# Mutating a minibinder against a pyridoxamine 5'-phosphate oxidase family protein

The target is a pyridoxamine 5'-phosphate oxidase family protein from Actinophytocola sp.

Target sequence: MTSDEVAAFLAEGKTANLATIGPNGRPHLTALWYVPNGEVIETWTFAKSQKAANLQRLPQATILVETGDSYEKLRGVSMECDVELVTDVERITAIGQQLMHRYNDNPEIATSASQFVRLQAPKRVGLICRPTKIVSWDHSKLAGTY

Starting binder sequence: SLEARIRSMIRNLDQVAGLPPELKRRLEAALGSNPSSRELLDIMSFIRNLYIFATEQFNQSEEDGGFDDDDDQ

All structures and binding effects described here are computed predictions, not measurements.

## E56D and D70S

Binder Glu56 forms salt bridges with the target's Lys51 and Arg124, and hydrogen bonds with its Thr45 and the backbone of its Phe46. Binder Asp70 has no steady partner. With both mutated, predicted affinity decreases, and the starting design remains the running best.

The variant cannot be placed reliably on the target. Aspartate keeps the charge but is one methylene shorter, so it may not span these partners, although D70S could also contribute.

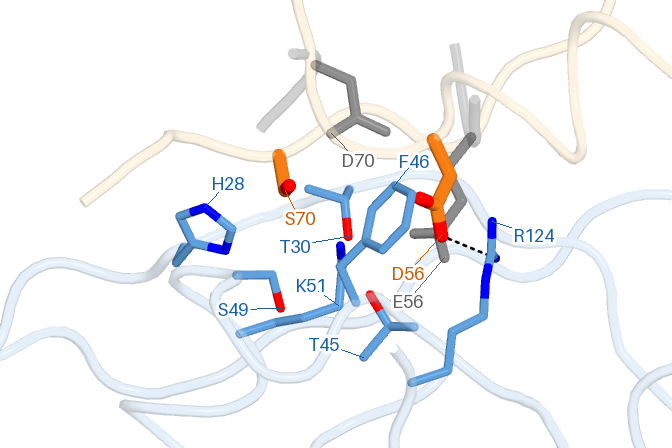
E56D and D70S near target Thr45, Phe46, Lys51 and Arg124, with old side chains gray, new ones orange and target residues blue. These views use one predicted model apiece and draw its polar contacts as dashes; some don't hold up in repeat predictions, and the text doesn't count them.

## F46Y and F53W

Binder Phe46 lies against target Asn104, Asn106 and Ile109, while binder Phe53 sits among target Trp33, Trp44, Leu99, Met100, Phe116 and Val117. The variant is predicted to bind more weakly and is set aside.

No dependable binding mode emerges. Both mutations enlarge an aromatic side chain, so crowding at either site is plausible.

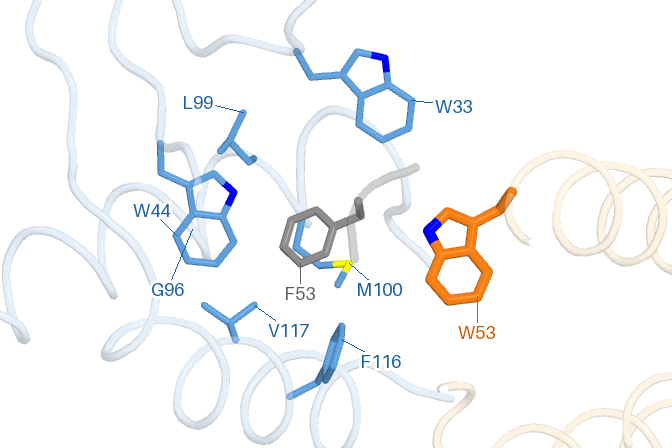
F53W overlaid on the earlier design's pose, among target residues including Trp44, Met100 and Phe116.

## N49I and E56D

Binder Asn49 touches target Trp33 and Asn104 and hydrogen-bonds to the backbone of target Tyr103. Its mutation accompanies another shortening of the salt-bridging Glu56. The predicted effect is negative, leaving the running best unchanged.

The binder's position is again uncertain. Isoleucine has no side-chain hydrogen-bonding group, and E56D is now common to two weaker variants, but neither mutation is isolated.

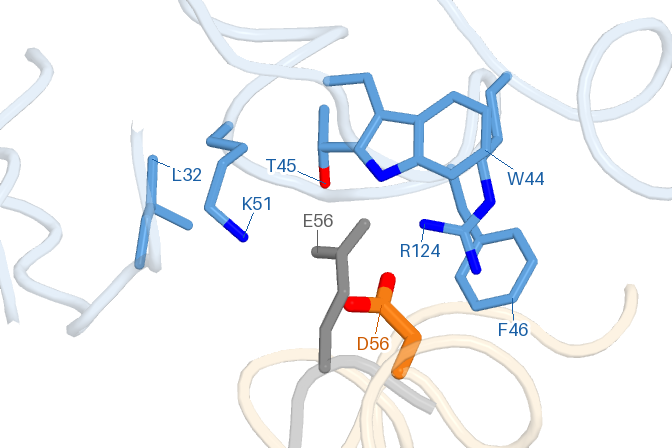
E56D beside target Thr45, Phe46, Lys51 and Arg124.

## F46S and I52S

Serine replaces both binder Phe46, by the target's Asn104, Asn106 and Ile109, and binder Ile52, which rests on target Trp33. Predicted affinity increases greatly, and this variant becomes the running best.

Ser46 hydrogen-bonds to target Asn104 and still touches Ile109, while Ser52 stays against Trp33. Contacts also shift elsewhere: binder Pro20 gains target Leu119, and binder Leu23 trades Ile109 for Ala113. A small polar side chain probably suits the asparagine-rich target loop better than a phenyl ring, though the gain belongs to the pair.

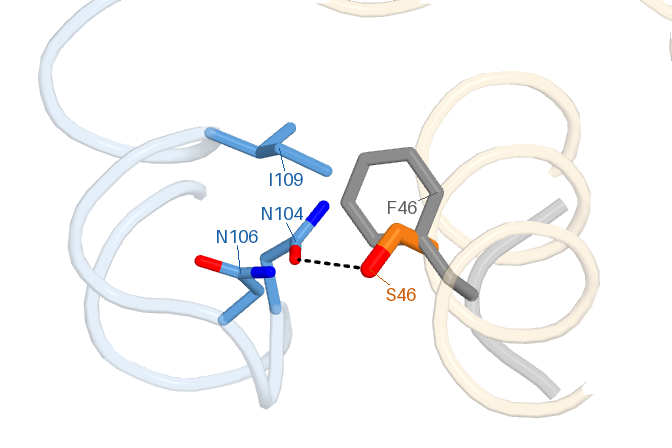
F46S beside target Asn104, Asn106 and Ile109.

## S45E and F53W

Binder Ser45 makes no lasting contact, whereas Phe53 now occupies a pocket lined by target Trp44, Gly96, Leu99, Met100, Phe116 and Val117. These mutations are expected to reduce affinity sharply, and neither is kept.

The model finds no convincing arrangement. As with the earlier tryptophan variant, the indole may be too large for the pocket. Glu45 also adds negative charge near the target loop that carries Asp105.

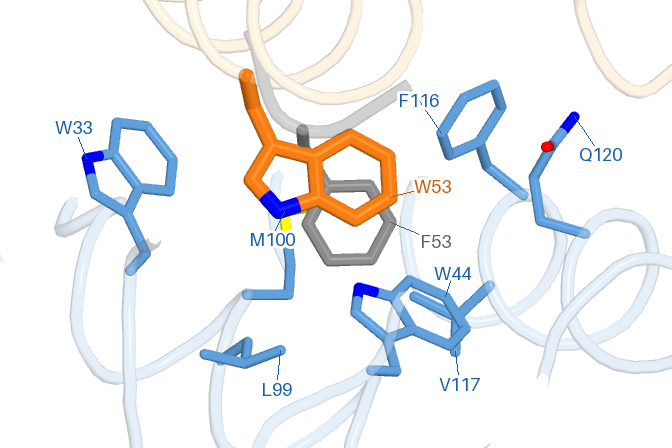
F53W amid target Trp44, Leu99, Met100, Phe116 and Val117.

## S45I and S52P

This variant changes binder Ser45, which lacks a steady partner, and Ser52, which touches target Trp33. It is predicted to bind much more weakly, so both serines stay.

Its placement is unresolved. Proline lacks a backbone amide hydrogen and may distort the binder's third helix just before Phe53.

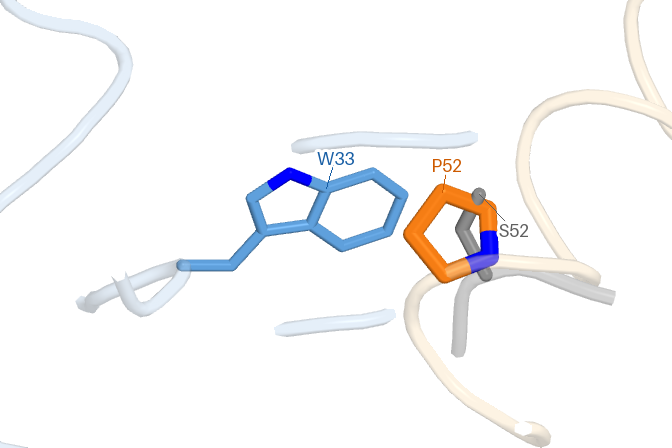
S52P next to target Trp33.

## A54M and E56I

Binder Ala54 contacts target Phe116 and hydrogen-bonds through its backbone to target Arg124, which is also a partner of Glu56. Predicted affinity decreases steeply, and the running best stands.

No reliable complex is obtained. Isoleucine cannot reproduce the glutamate's salt bridges, and methionine may not fit where alanine did.

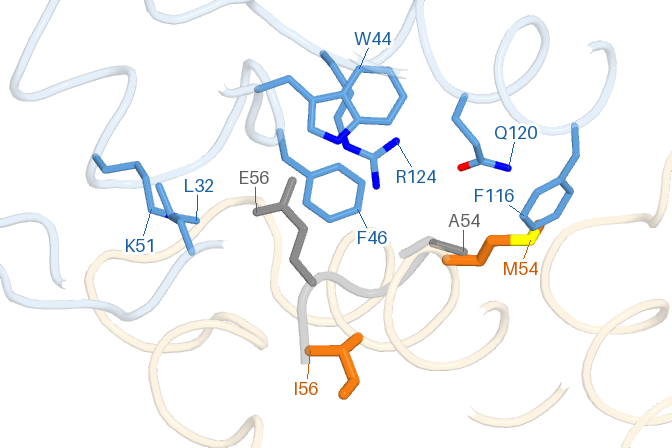
E56I and A54M superposed on the earlier design's pose, near target Lys51, Phe116 and Arg124.

## P20L, E63L, G65Y and D72Q

Binder Pro20 nestles against target Gln115, Phe116 and Leu119. The other mutated residues lie in the binder's tail, without steady contacts. The predicted effect is strongly negative, and all four mutations are dropped.

The binding geometry is left undefined. Losing proline's rigid ring may loosen the loop that covers Phe116, but the tail mutations cannot be excluded.

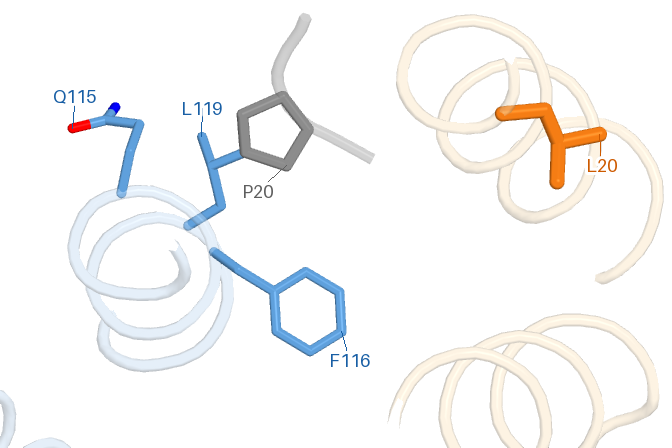
P20L laid onto the earlier design's pose, beside target Gln115, Phe116 and Leu119.

## S46A and Q57P

Binder Ser46 hydrogen-bonds to target Asn104 and touches Ile109, while binder Gln57 has no regular partner. The pair is expected to reduce affinity greatly and is not carried forward.

Ala46 keeps the Ile109 contact but loses the hydrogen bond, and Pro57 only grazes target Phe46. Binder Phe53 also loses target Phe116, and the hydrogen bonds from binder Ala54 to Arg124 and from Glu56 to Thr45 disappear. Both the missing hydroxyl and a proline-constrained backbone next to Glu56 could be responsible.

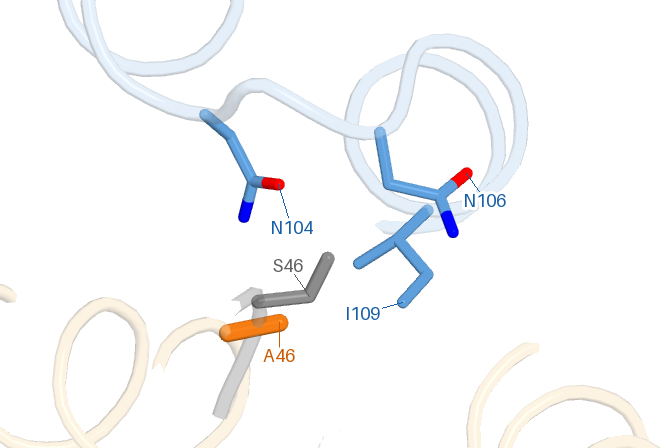
S46A with target Asn104, Asn106 and Ile109.

## E56G and Q60P

Here binder Glu56 gives up the side chain that reaches target Thr45, Lys51 and Arg124, and binder Gln60, without a steady contact, becomes proline. Predicted affinity decreases, so the running best is retained.

Gly56 merely brushes target Phe46, and Pro60 does the same to target Ala31. Binder Phe53 picks up target Trp33 and Gln120, and binder Phe58 picks up Thr15, but this packing apparently does not make up for the lost polar network.

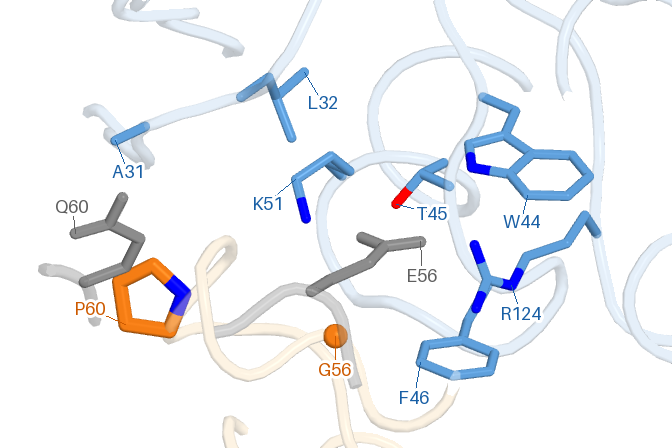
E56G and Q60P near target Ala31, Thr45, Phe46, Lys51 and Arg124.

## P20E and L27W

Binder Pro20 sits against target Gln115, Phe116 and Leu119, and binder Leu27 against target Ile109. The variant is predicted to bind far more weakly and is discarded.

Its orientation on the target cannot be established. Glutamate would bring a charge to a largely nonpolar patch, and tryptophan may be too bulky beside Ile109.

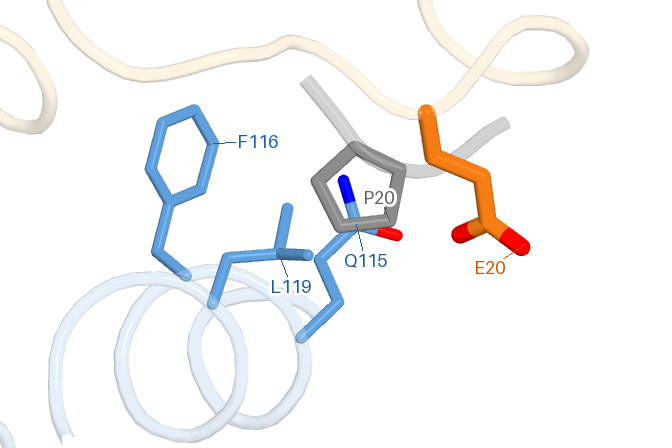
P20E facing target Gln115, Phe116 and Leu119.

## S45K and S52I

Lysine replaces binder Ser45, which has no steady contact, and position 52, against target Trp33, returns to isoleucine. The predicted effect is positive, making this the running best.

Lys45 forms a salt bridge with target Asp105 and Ile52 lies on Trp33, while binder Ser46 loses touch with Ile109. Charge pairing and a larger nonpolar surface against the indole may both help. Since isoleucine returns with a net gain, the earlier large improvement probably owed more to F46S than to I52S.

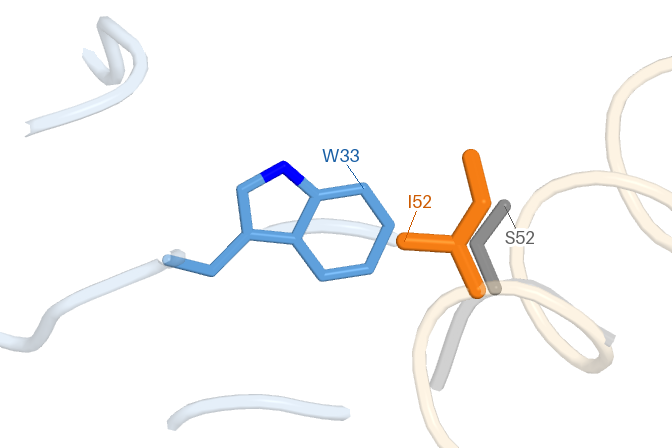
S52I against target Trp33.

## R26K, L27I, D70S and D71R

Binder Arg26 touches and hydrogen-bonds to target Ser112, and Leu27 contacts target Ile109. Binder Asp70 and Asp71 have no steady partners. Predicted affinity is essentially unchanged, and the running best stays.

Lys26 lies against target Glu108 and Ser112 without the hydrogen bond, and Ile27 still meets Ile109, as binder Leu50 now does. Arg71 touches target Lys48, and Ser70 skims target Ser49. The helix mutations preserve chemical character, which may explain the tolerance. The presence of D70S here also points to E56D as the likelier liability in the first variant.

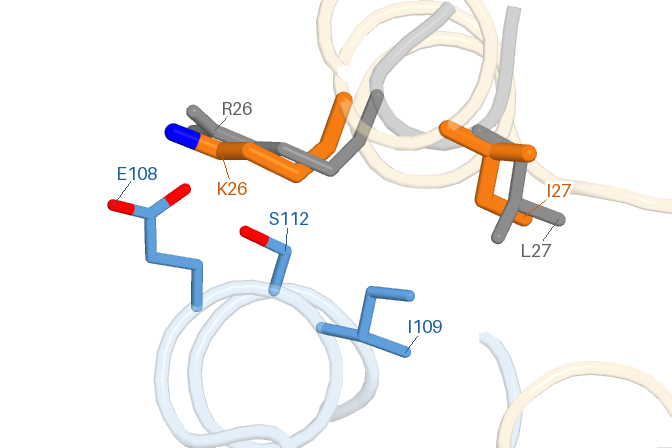
R26K and L27I alongside target Glu108, Ile109 and Ser112.

## A17L, I52V, F53V and D72E

Binder Ala17 touches target Phe116, Ile52 touches Trp33, and Phe53 fills the nonpolar pocket, while Asp72 has no lasting contact. A large decrease in affinity is predicted, and none of the mutations is adopted.

No trustworthy docking arrangement results. Valine would leave much of the pocket empty, and leucine may crowd Phe116, but the effects cannot be separated.

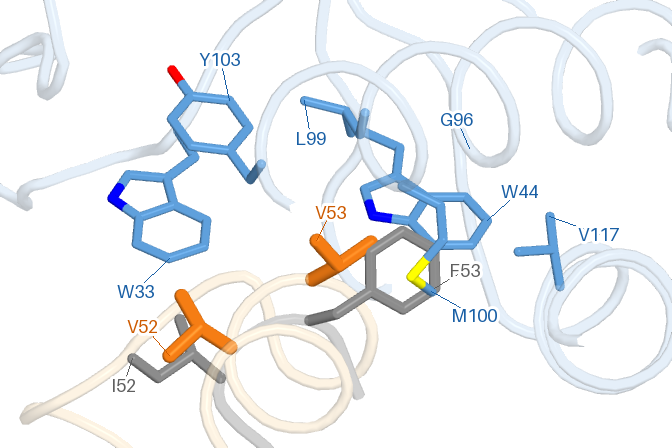
F53V and I52V with target Trp33, Trp44, Leu99, Met100 and Val117.

## E56F and D71I

Nonpolar residues replace binder Glu56, the partner of target Lys51 and Arg124, and binder Asp71, which has no steady contact. This is expected to reduce affinity markedly, so the running best holds.

The binder shifts on the target. Phe56 settles against target Leu32 with none of the glutamate's polar bonds, and Ile71 finds no partner. An aromatic ring seems a poor substitute for a carboxylate at this positively charged site.

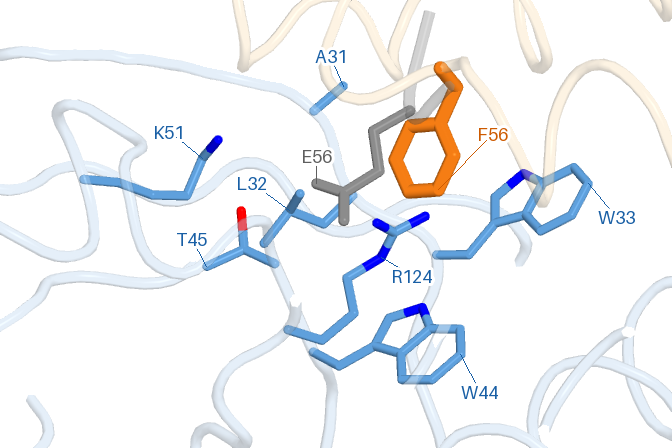
E56F near target Leu32, Thr45, Lys51 and Arg124.

## K24R, A30S, I43L and D70E

None of binder Lys24, Ala30, Ile43 and Asp70 touches the target steadily. The variant is predicted to bind more tightly and becomes the running best.

Arg24 and Ser30 remain off the interface, while Leu43 only lightly touches target Ile109 and Glu70 target Lys48. Binder Glu22 gains contact with target Ser112, and binder Arg26 gains Glu108 but loses its hydrogen bond to Ser112. These small changes do not clearly explain the improvement.

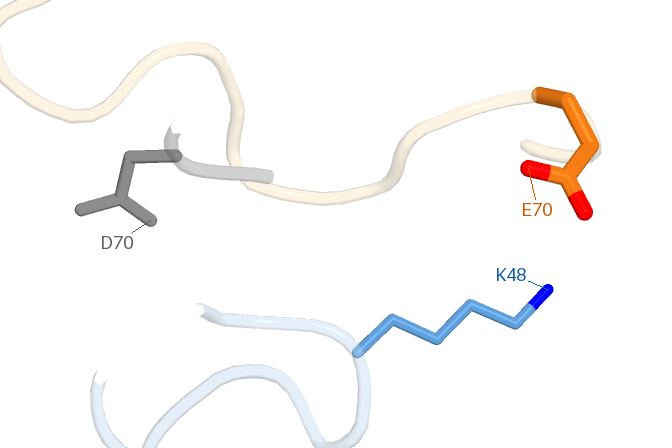
D70E near target Lys48, with the earlier binder overlaid on the variant's pose.

## The resulting design

The best design overall carries K24R, A30S, I43L, S45K, F46S and D70E, with position 52 back at isoleucine. Its interface is modelled with confidence, and it is predicted to bind far more tightly than the starting design.

Final binder sequence: SLEARIRSMIRNLDQVAGLPPELRRRLEASLGSNPSSRELLDLMKSIRNLYIFATEQFNQSEEDGGFDDEDDQ

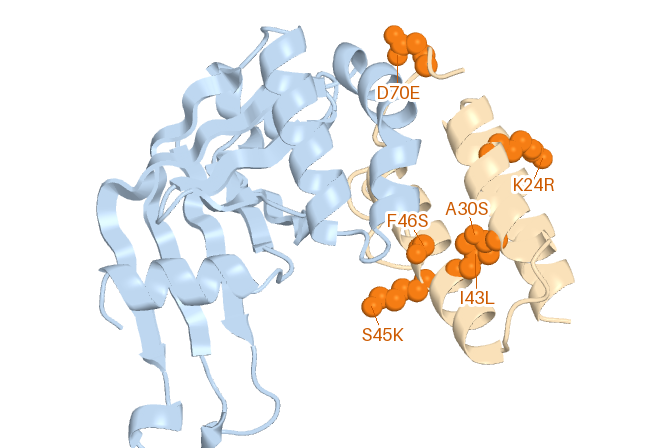
The final complex, with the target pale blue, the binder pale orange and side chains that differ from the start as orange spheres.

## What the target wants from a binder

The predictions favor phenylalanine at binder position 53, in the pocket formed by target Trp44, Gly96, Leu99, Met100, Phe116 and Val117. They also favor glutamate at 56, whose length and charge suit target Thr45, Lys51 and Arg124. Every variant altering either position has lower predicted affinity, although each carries other mutations too.

Along the target loop, the favored binder residues are a small hydrogen-bonding serine at 46 for Asn104, a positive lysine at 45 for Asp105, and asparagine at 49 for the backbone of Tyr103. Binder Ile52 and Phe58 cover target Trp33. Binder Ala17, Leu19, Pro20, Leu23, Leu50 and Ala54 surround target Phe116 with nonpolar side chains. Positions 26 and 27 appear to accept a basic and an aliphatic residue, respectively, and the tail makes few steady contacts.

The predictions argue against larger or smaller side chains at 53, shorter or uncharged ones at 56, aromatic bulk at 46, replacing Pro20, and introducing proline at 52 or 57.